# Designing a minibinder for a bacterial NADAR family protein

The target is a bacterial NADAR family protein: MGTSALEDRWWRTVEHYFQAMKFYDEDYRERIRSCGKPKEAKALGMTRKIPLRADWEDVKNTIMLDAVRCKFMTHEVPRKLLISTGTAHIAENAPMDAYWGIGPDGAGLNRLGEILMQVRDQLQTD

The starting binder: QNISSLFKEVIINGGSLAGFFKWLLKQLSPEQQEELLREVFDSEEEAERFLKRIKEDPDYDDFI

The two are predicted to dock like this:
Amino acid sequence: MGTSALEDRWWRTVEHYFQAMKFYDEDYRERIRSCGKPKEAKALGMTRKIPLRADWEDVKNTIMLDAVRCKFMTHEVPRKLLISTGTAHIAENAPMDAYWGIGPDGAGLNRLGEILMQVRDQLQTD
Amino acid sequence: QNISSLFKEVIINGGSLAGFFKWLLKQLSPEQQEELLREVFDSEEEAERFLKRIKEDPDYDDFI
Repeated sequence: MGTSALEDRWWRTVEHYFQAMKFYDEDYRERIRSCGKPKEAKALGMTRKIPLRADWEDVKNTIMLDAVRCKFMTHEVPRKLLISTGTAHIAENAPMDAYWGIGPDGAGLNRLGEILMQVRDQLQTD
Repeated sequence: QNISSLFKEVIINGGSLAGFFKWLLKQLSPEQQEELLREVFDSEEEAERFLKRIKEDPDYDDFI
């Protein structure tokens, strides 16, 4: 699923896909897709020079969920590792990110952890 | 399955697969580590290659 909304392409990481989906500009999306490292993709995705898609705040959670689900459905080792955590609470320890992670004081929204737990549950449903 | 009941909270750091794996292993006895490796990898050789890779590259970042 990670590439079907984006012209049926493979993405190196969830980060590459997530950052590229911020923009409608196809050349800029391809620049992000083709860069080598997730940190480079993140830096490109933080540009102020290319307009952000108008609906980004409405869709960003769904975009992250789709990318994460696609990754764990596609790749056996990550999938099995995620399943091995059972029903444990998963927290993204990101001191600089109170939306996707638990933030500097542990009180962040942990949206990435929530998505990981949701995907983990979906992968275990018969 | 048996391993899955041992975790109550899992902490990841930046979505790194290597960091995630290392954190989980630190929670487990040697016997439980061996059981996790058998669940995740198809062979001992695959598991050994992966463990060597994450030991040699502590910042290995195959993003989630």

All structures and outcomes here are computed, not measured: each complex is predicted, then scored at its interface.

## The binder's tail, first helix and strand

What does K8→W + E46→N + D62→G + I64→W do to the binder? K8 shares a backbone hydrogen bond with target H89, and E46 grazes target V77. In the tail, D62 and I64 brush target K71, with I64 also reaching target V14.

The variant comes out behind in the prediction, so the starting design remains the current lead. W8 keeps the backbone bond and W64 rests against target V14, E15 and L112, but binder F7 and L24 lose their packing against target T85. That loss may outweigh the gains, though no swap is isolated.

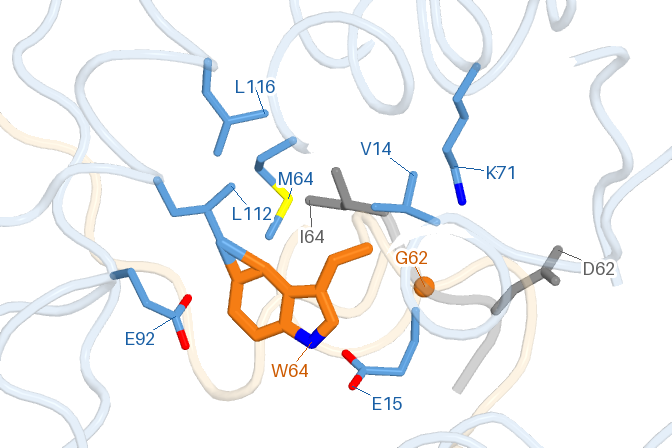
I64→W and D62→G, with old side chains gray, new ones orange, and target residues including V14, E15, K71 and L112 blue. In every panel, a dashed line is a polar contact in that particular model; only those that persist from model to model count as bonds in the text.

In the binder's first helix, F20 lies against target L81, L82 and T85. How does F20→L fare?

The modelled interface improves, and this becomes the current lead. L20 packs only against target L81, so added contact is not the explanation. A smaller, nonaromatic side chain may fit more comfortably against this target helix.

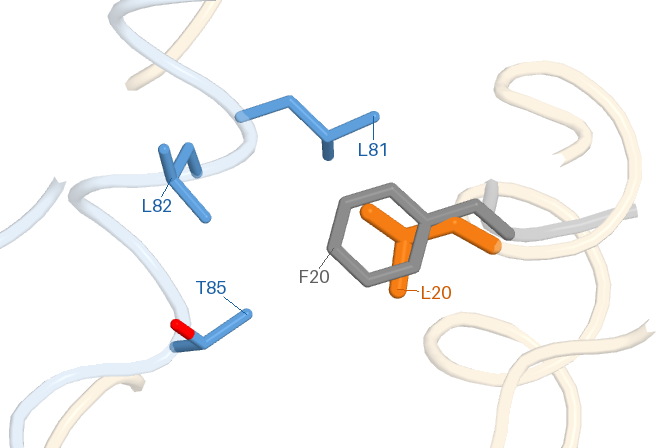
F20→L beside target L81, L82 and T85.

E9, in the binder's strand, lightly touches target A88, H89 and A91. What follows from E9→T?

The swap is expected to hurt and is dropped. T9 makes the same light contacts, while binder L24 loses its packing against target T85. Threonine usually suits strands, so the cost may come from a subtle shift in how the binder sits.

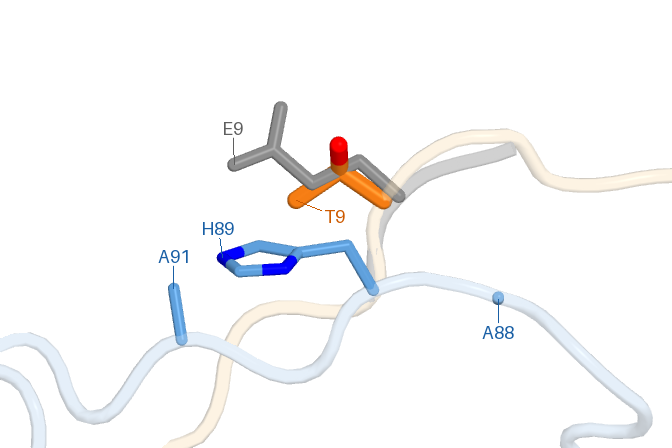
E9→T beside target A88, H89 and A91.

## Around target L81 and N93

What about S4→L + F21→Y + L36→A + D42→S? Binder S4 skims target residues I83 to G86, F21 packs against target L81, and L36 grazes target S84. D42 forms a salt bridge with target K80, near the like-charged target E76.

This round is far inferior by the score and is discarded. L4 and Y21 now meet target S84, Y21 with a hydrogen bond, but binder L20 and L24 no longer pack against the target helix. S42 trades the salt bridge for a hydrogen bond. Either loss could contribute.

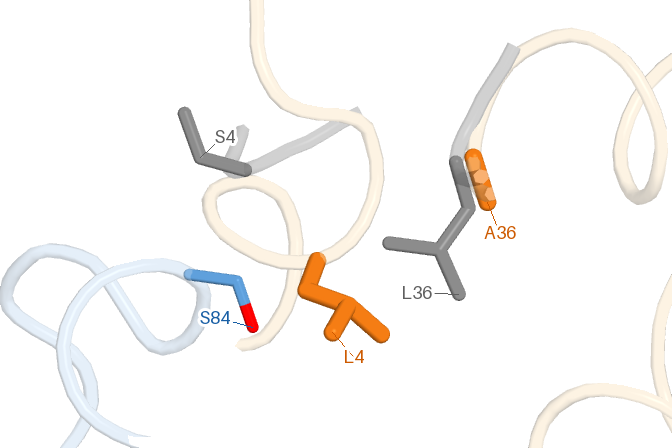
S4→L and L36→A near target S84, with the old binder laid onto the new pose.

Binder N13, at the strand's end, hydrogen-bonds to target N93, while K26 in the first helix has no stable contact. Does N13→P + K26→S matter?

The prediction is essentially unchanged, and the current lead stays. P13 only grazes target N93, and binder G14 loses its backbone hydrogen bond to target E92. These bonds seem dispensable, unless something offsets their loss.

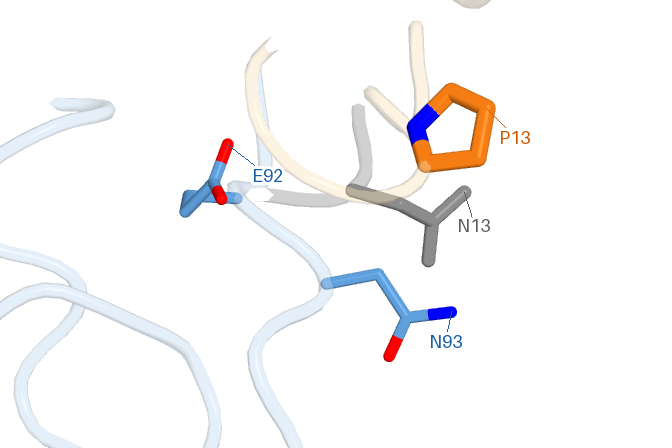
N13→P beside target E92 and N93.

In the first helix, F21 and L24 both lean on target L81, and L24 also on target T85. What is the effect of F21→L + L24→M?

The pair is computed to be favorable and is carried forward. L21 keeps target L81 and M24 keeps target T85. Binder E9 gains packing and a hydrogen bond with target H89, and binder V10 now packs against target I90. Together, the helix swaps may let the strand settle more closely.

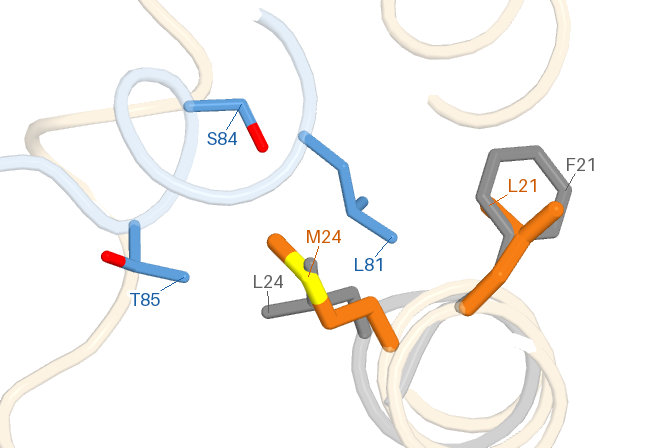
L24→M and F21→L beside target L81, S84 and T85.

Binder L20 sits against target L81. How does L20→M compare?

The two are about level by the score, so leucine stays. M20 still meets target L81, although binder V10 loses its packing against target I90. The position appears to accept either of these similarly sized hydrophobic residues.

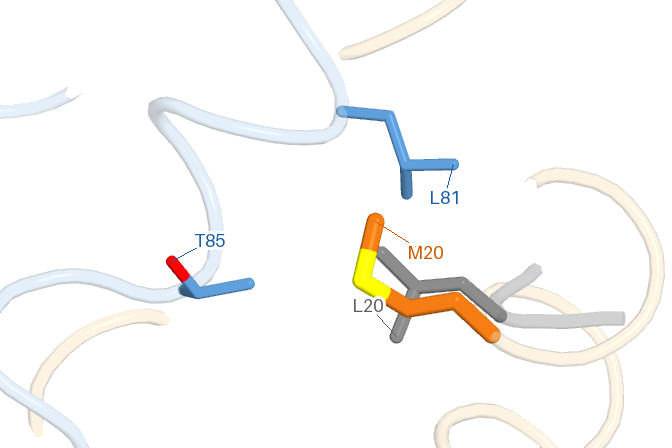
L20→M beside target L81 and T85.

What happens with N13→P + G14→D + E39→K + F50→Y? N13 hydrogen-bonds to target N93, and the G14 backbone to target E92. E39 in the second helix brushes target K80 and S84, while F50 in the third has no lasting contact.

This combination comes out ahead in the prediction and becomes the current lead. P13 gives up its predecessor's hydrogen bond, but D14 pairs backbone to backbone with target N93, despite lying near the like-charged target E92. Binder I12 stops packing against E92, and binder I64 gains a backbone bond with target V14. The added backbone pairing may explain the gain, but no single swap can take credit.

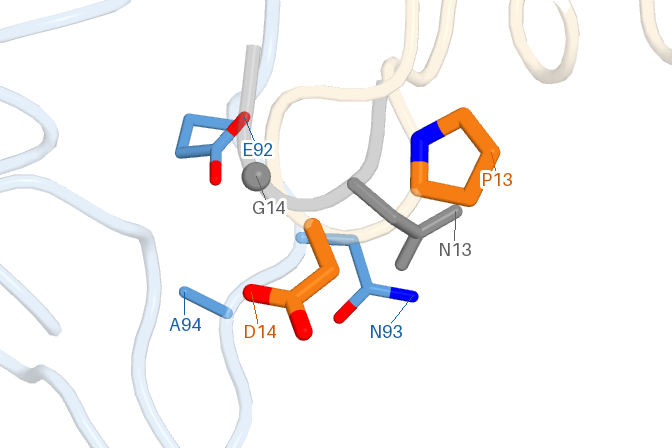
G14→D and N13→P beside target E92, N93 and A94.

Binder M24 rests on target T85. What does M24→N do?

The modelled interface deteriorates sharply, and methionine stays. N24 only skims target L81, S84 and T85. Binder E9 loses its hold on target H89, and binder I64 its bond to target V14. A short polar side chain probably cannot replace methionine's packing, and the disturbance seems to spread.

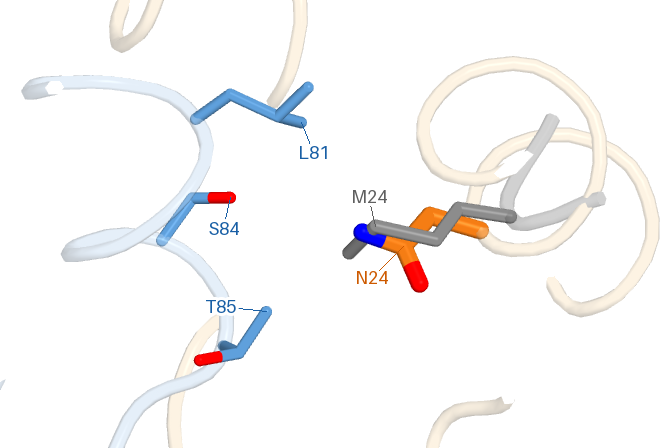
M24→N beside target L81, S84 and T85.

## The paired strands and adjoining loop

How does I3→V + E9→D + I11→K + D14→A fare? I3 has no stable contact, E9 packs against and hydrogen-bonds to target H89, and I11 lies on target N93, whose backbone pairs with D14.

The set is inferior by the score and is not kept. A14 preserves the backbone bond, but D9 and K11 make only glancing contacts, and binder V10 stops packing against target I90. Looser side-chain contact along the strand is a plausible cause, even with the like-charge pairing at target E92 removed.

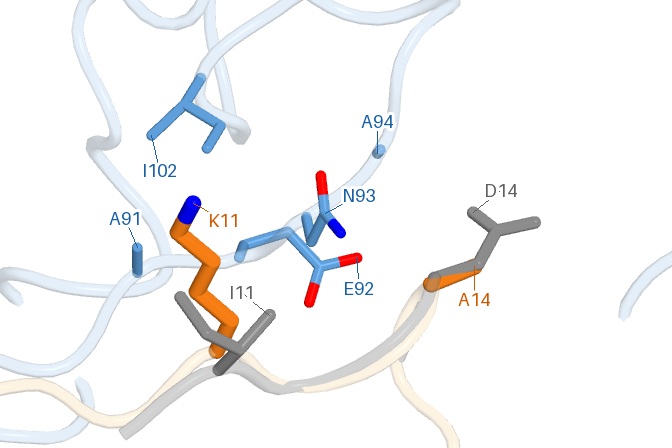
D14→A and I11→K near target A91, E92, N93 and I102.

Binder I12 packs against target I90 and pairs with the backbones of target A91 and N93. What comes of I12→S?

It is computed to be strongly unfavorable, so isoleucine remains. S12 keeps the backbone bonds and hydrogen-bonds to target E92, but gives up target I90. Binder I64 also loses its bond to target V14. The new polar contact seems a poor substitute for hydrophobic packing.

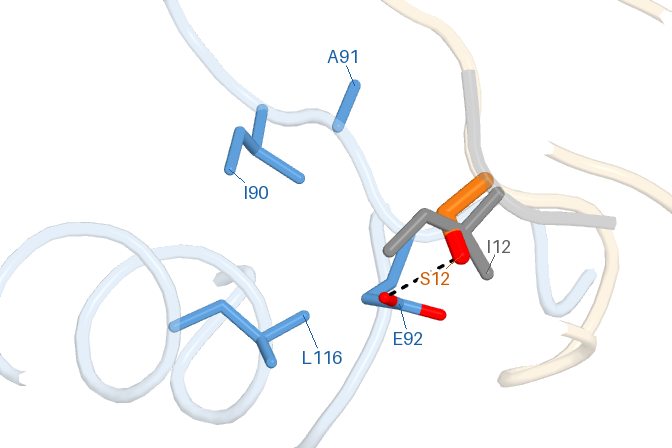
I12→S among target I90, A91, E92 and L116.

What about F7→L + V10→Y + D14→S + L20→Y? F7 grazes target A88. V10 packs against target T85 and I90 and pairs with target H89 and A91. D14 bonds to target N93, and L20 meets target L81.

The variant falls far behind in the prediction and is set aside. It cannot be placed reliably, so its contacts are unknown. Tyrosines may overcrowd the space occupied by V10 and L20, but this round cannot establish that.

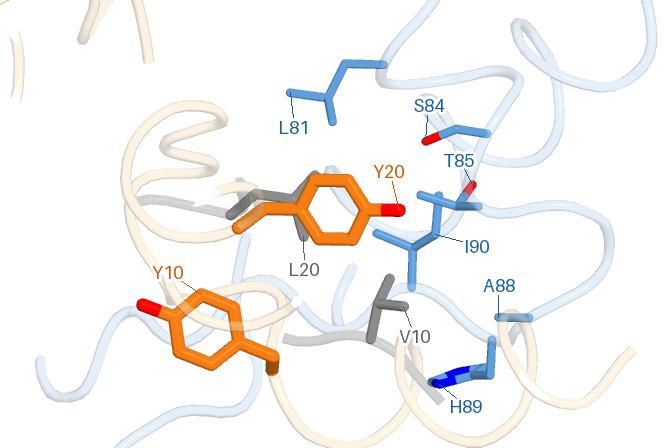
V10→Y and L20→Y laid onto the earlier design's pose, near target L81, T85 and I90.

The backbone of binder G15, in the loop after the strand, hydrogen-bonds to target E92, and binder E46 brushes target V77. What does G15→H + E46→F bring?

The pair is expected to hurt and is left out. H15 keeps the backbone bond and adds packing and a hydrogen bond with target E92, while F46 packs against target V77. The contacts do not explain the result. Perhaps the loop benefits from glycine's backbone freedom.

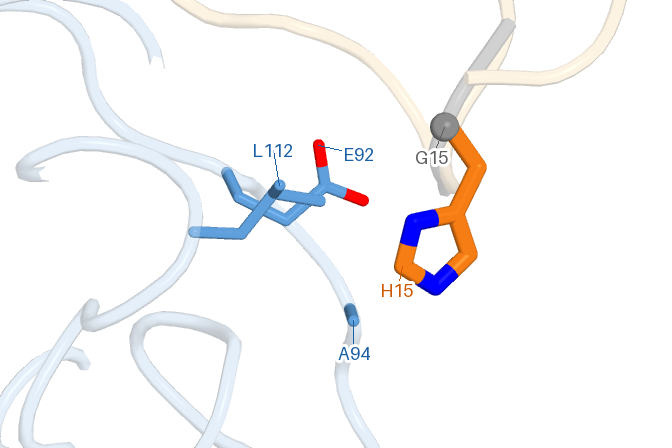
G15→H beside target E92, A94 and L112.

## Side-chain packing across the site

In the first helix, L21 touches target L81 and M24 touches target T85. How does L21→S + M24→L turn out?

It is far inferior by the score, and the current lead stands. The model gives no dependable placement. Earlier designs tolerated leucine at position 24, so suspicion falls on the small, polar S21, although it is not tested alone.

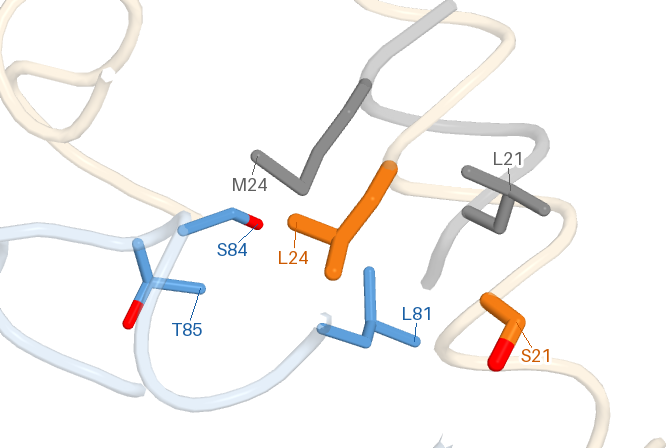
M24→L and L21→S laid onto the earlier design's pose, beside target L81, S84 and T85.

The binder's terminal I64 now nestles against target V14, F72 and L116, with a backbone bond to V14. What is the effect of I64→Y?

The modelled interface deteriorates, so I64 is retained. Y64 keeps the backbone bond but loses the packing. This hydrophobic patch probably suits a compact branched side chain better than a long ring with a polar tip.

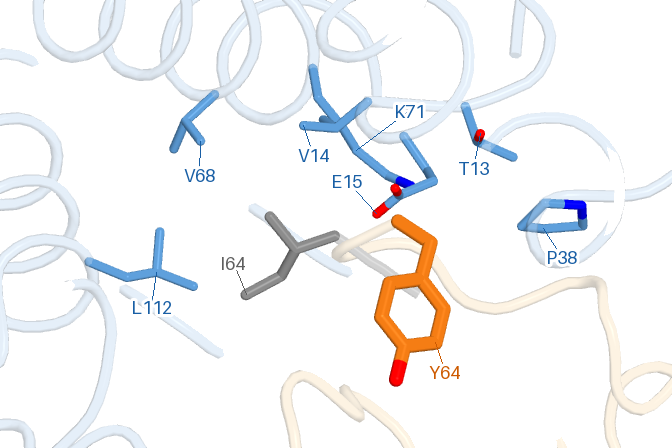
I64→Y near target V14, V68, K71 and L112.

What follows from I12→T + L21→V + D59→Q + F63→Y? I12 packs against target I90 within the strand pairing, and L21 against target L81. In the tail, D59 forms a salt bridge with target K37, while F63 lies on target P38 and bonds through its backbone to target K71.

These swaps are expected to hurt greatly, and none is kept. The binder's position is too uncertain to read contacts from. Shrinking two hydrophobic side chains and removing the salt bridge could each contribute.

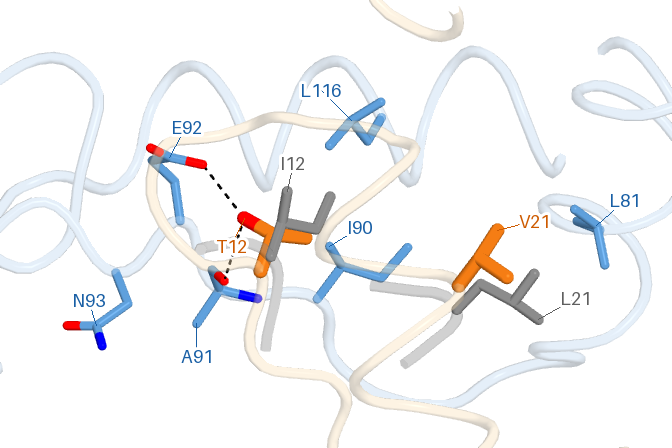
I12→T and L21→V near target L81, I90 and N93.

How does I12→T + P13→L + V40→E + D42→N compare? I12 rests on target I90, P13 grazes target N93, V40 in the second helix packs against target L81, and D42 forms a salt bridge with target K80.

The set is computed to be highly unfavorable and is dropped. No trustworthy arrangement emerges. Polar threonine beside target I90, a charge beside target L81 and the removal of D42's charge are all plausible causes that cannot be separated here.

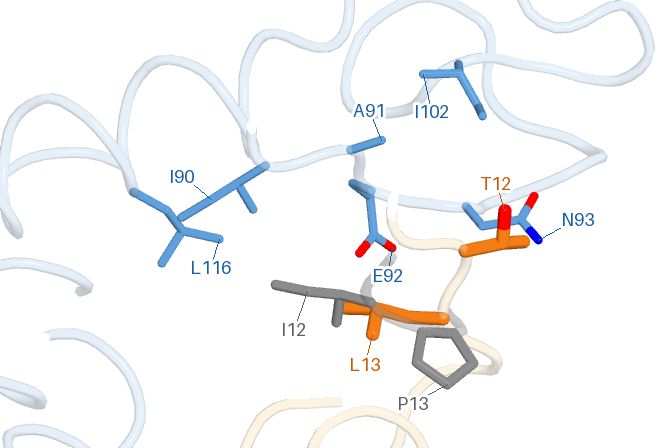
I12→T and P13→L laid onto the earlier design's pose, near target I90, A91 and N93.

## The whole interface

The best design carries N13→P + G14→D + F20→L + F21→L + L24→M + E39→K + F50→Y and is far superior to the start by the score.

Its sequence: QNISSLFKEVIIPDGSLAGLLKWMLKQLSPEQQEELLRKVFDSEEEAERYLKRIKEDPDYDDFI

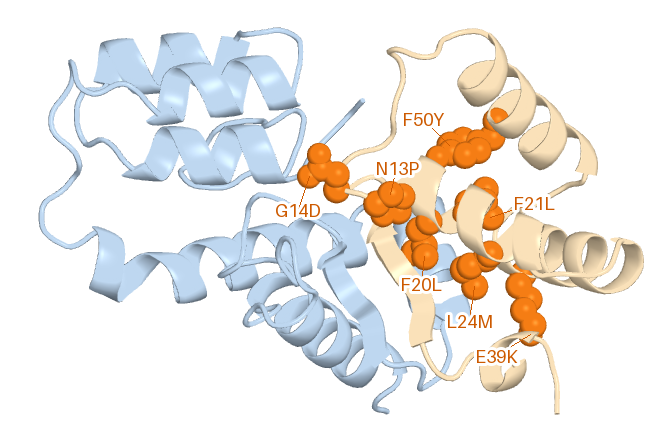
The final complex, with the target pale blue, the binder pale orange and side chains that differ from the start as orange spheres.

The predictions favor a binder strand whose backbone pairs with target H89, A91 and N93. Branched hydrophobic residues at binder positions 10 and 12 cover target I90, and glutamate at position 9 reaches target H89.

Against target L81 and T85, they favor medium-sized, nonaromatic hydrophobic side chains: leucine or methionine at binder position 20, with L21 and M24, which arrived together. Binder L17, V40 and F41 extend this nonpolar face, and I64 fits the patch formed by target V14, F72 and L116. Binder D42 and D59 pair with target K80 and K37, though neither is tested alone.

The clearest things to avoid are small polar residues at binder positions 12 and 24, followed by threonine at 9 and tyrosine at 64. Combined swaps also cast doubt on a bulky residue at 10 and polar ones at 21 or 40. In these predictions, new contacts at the edges do not reliably make up for disturbing the central packing.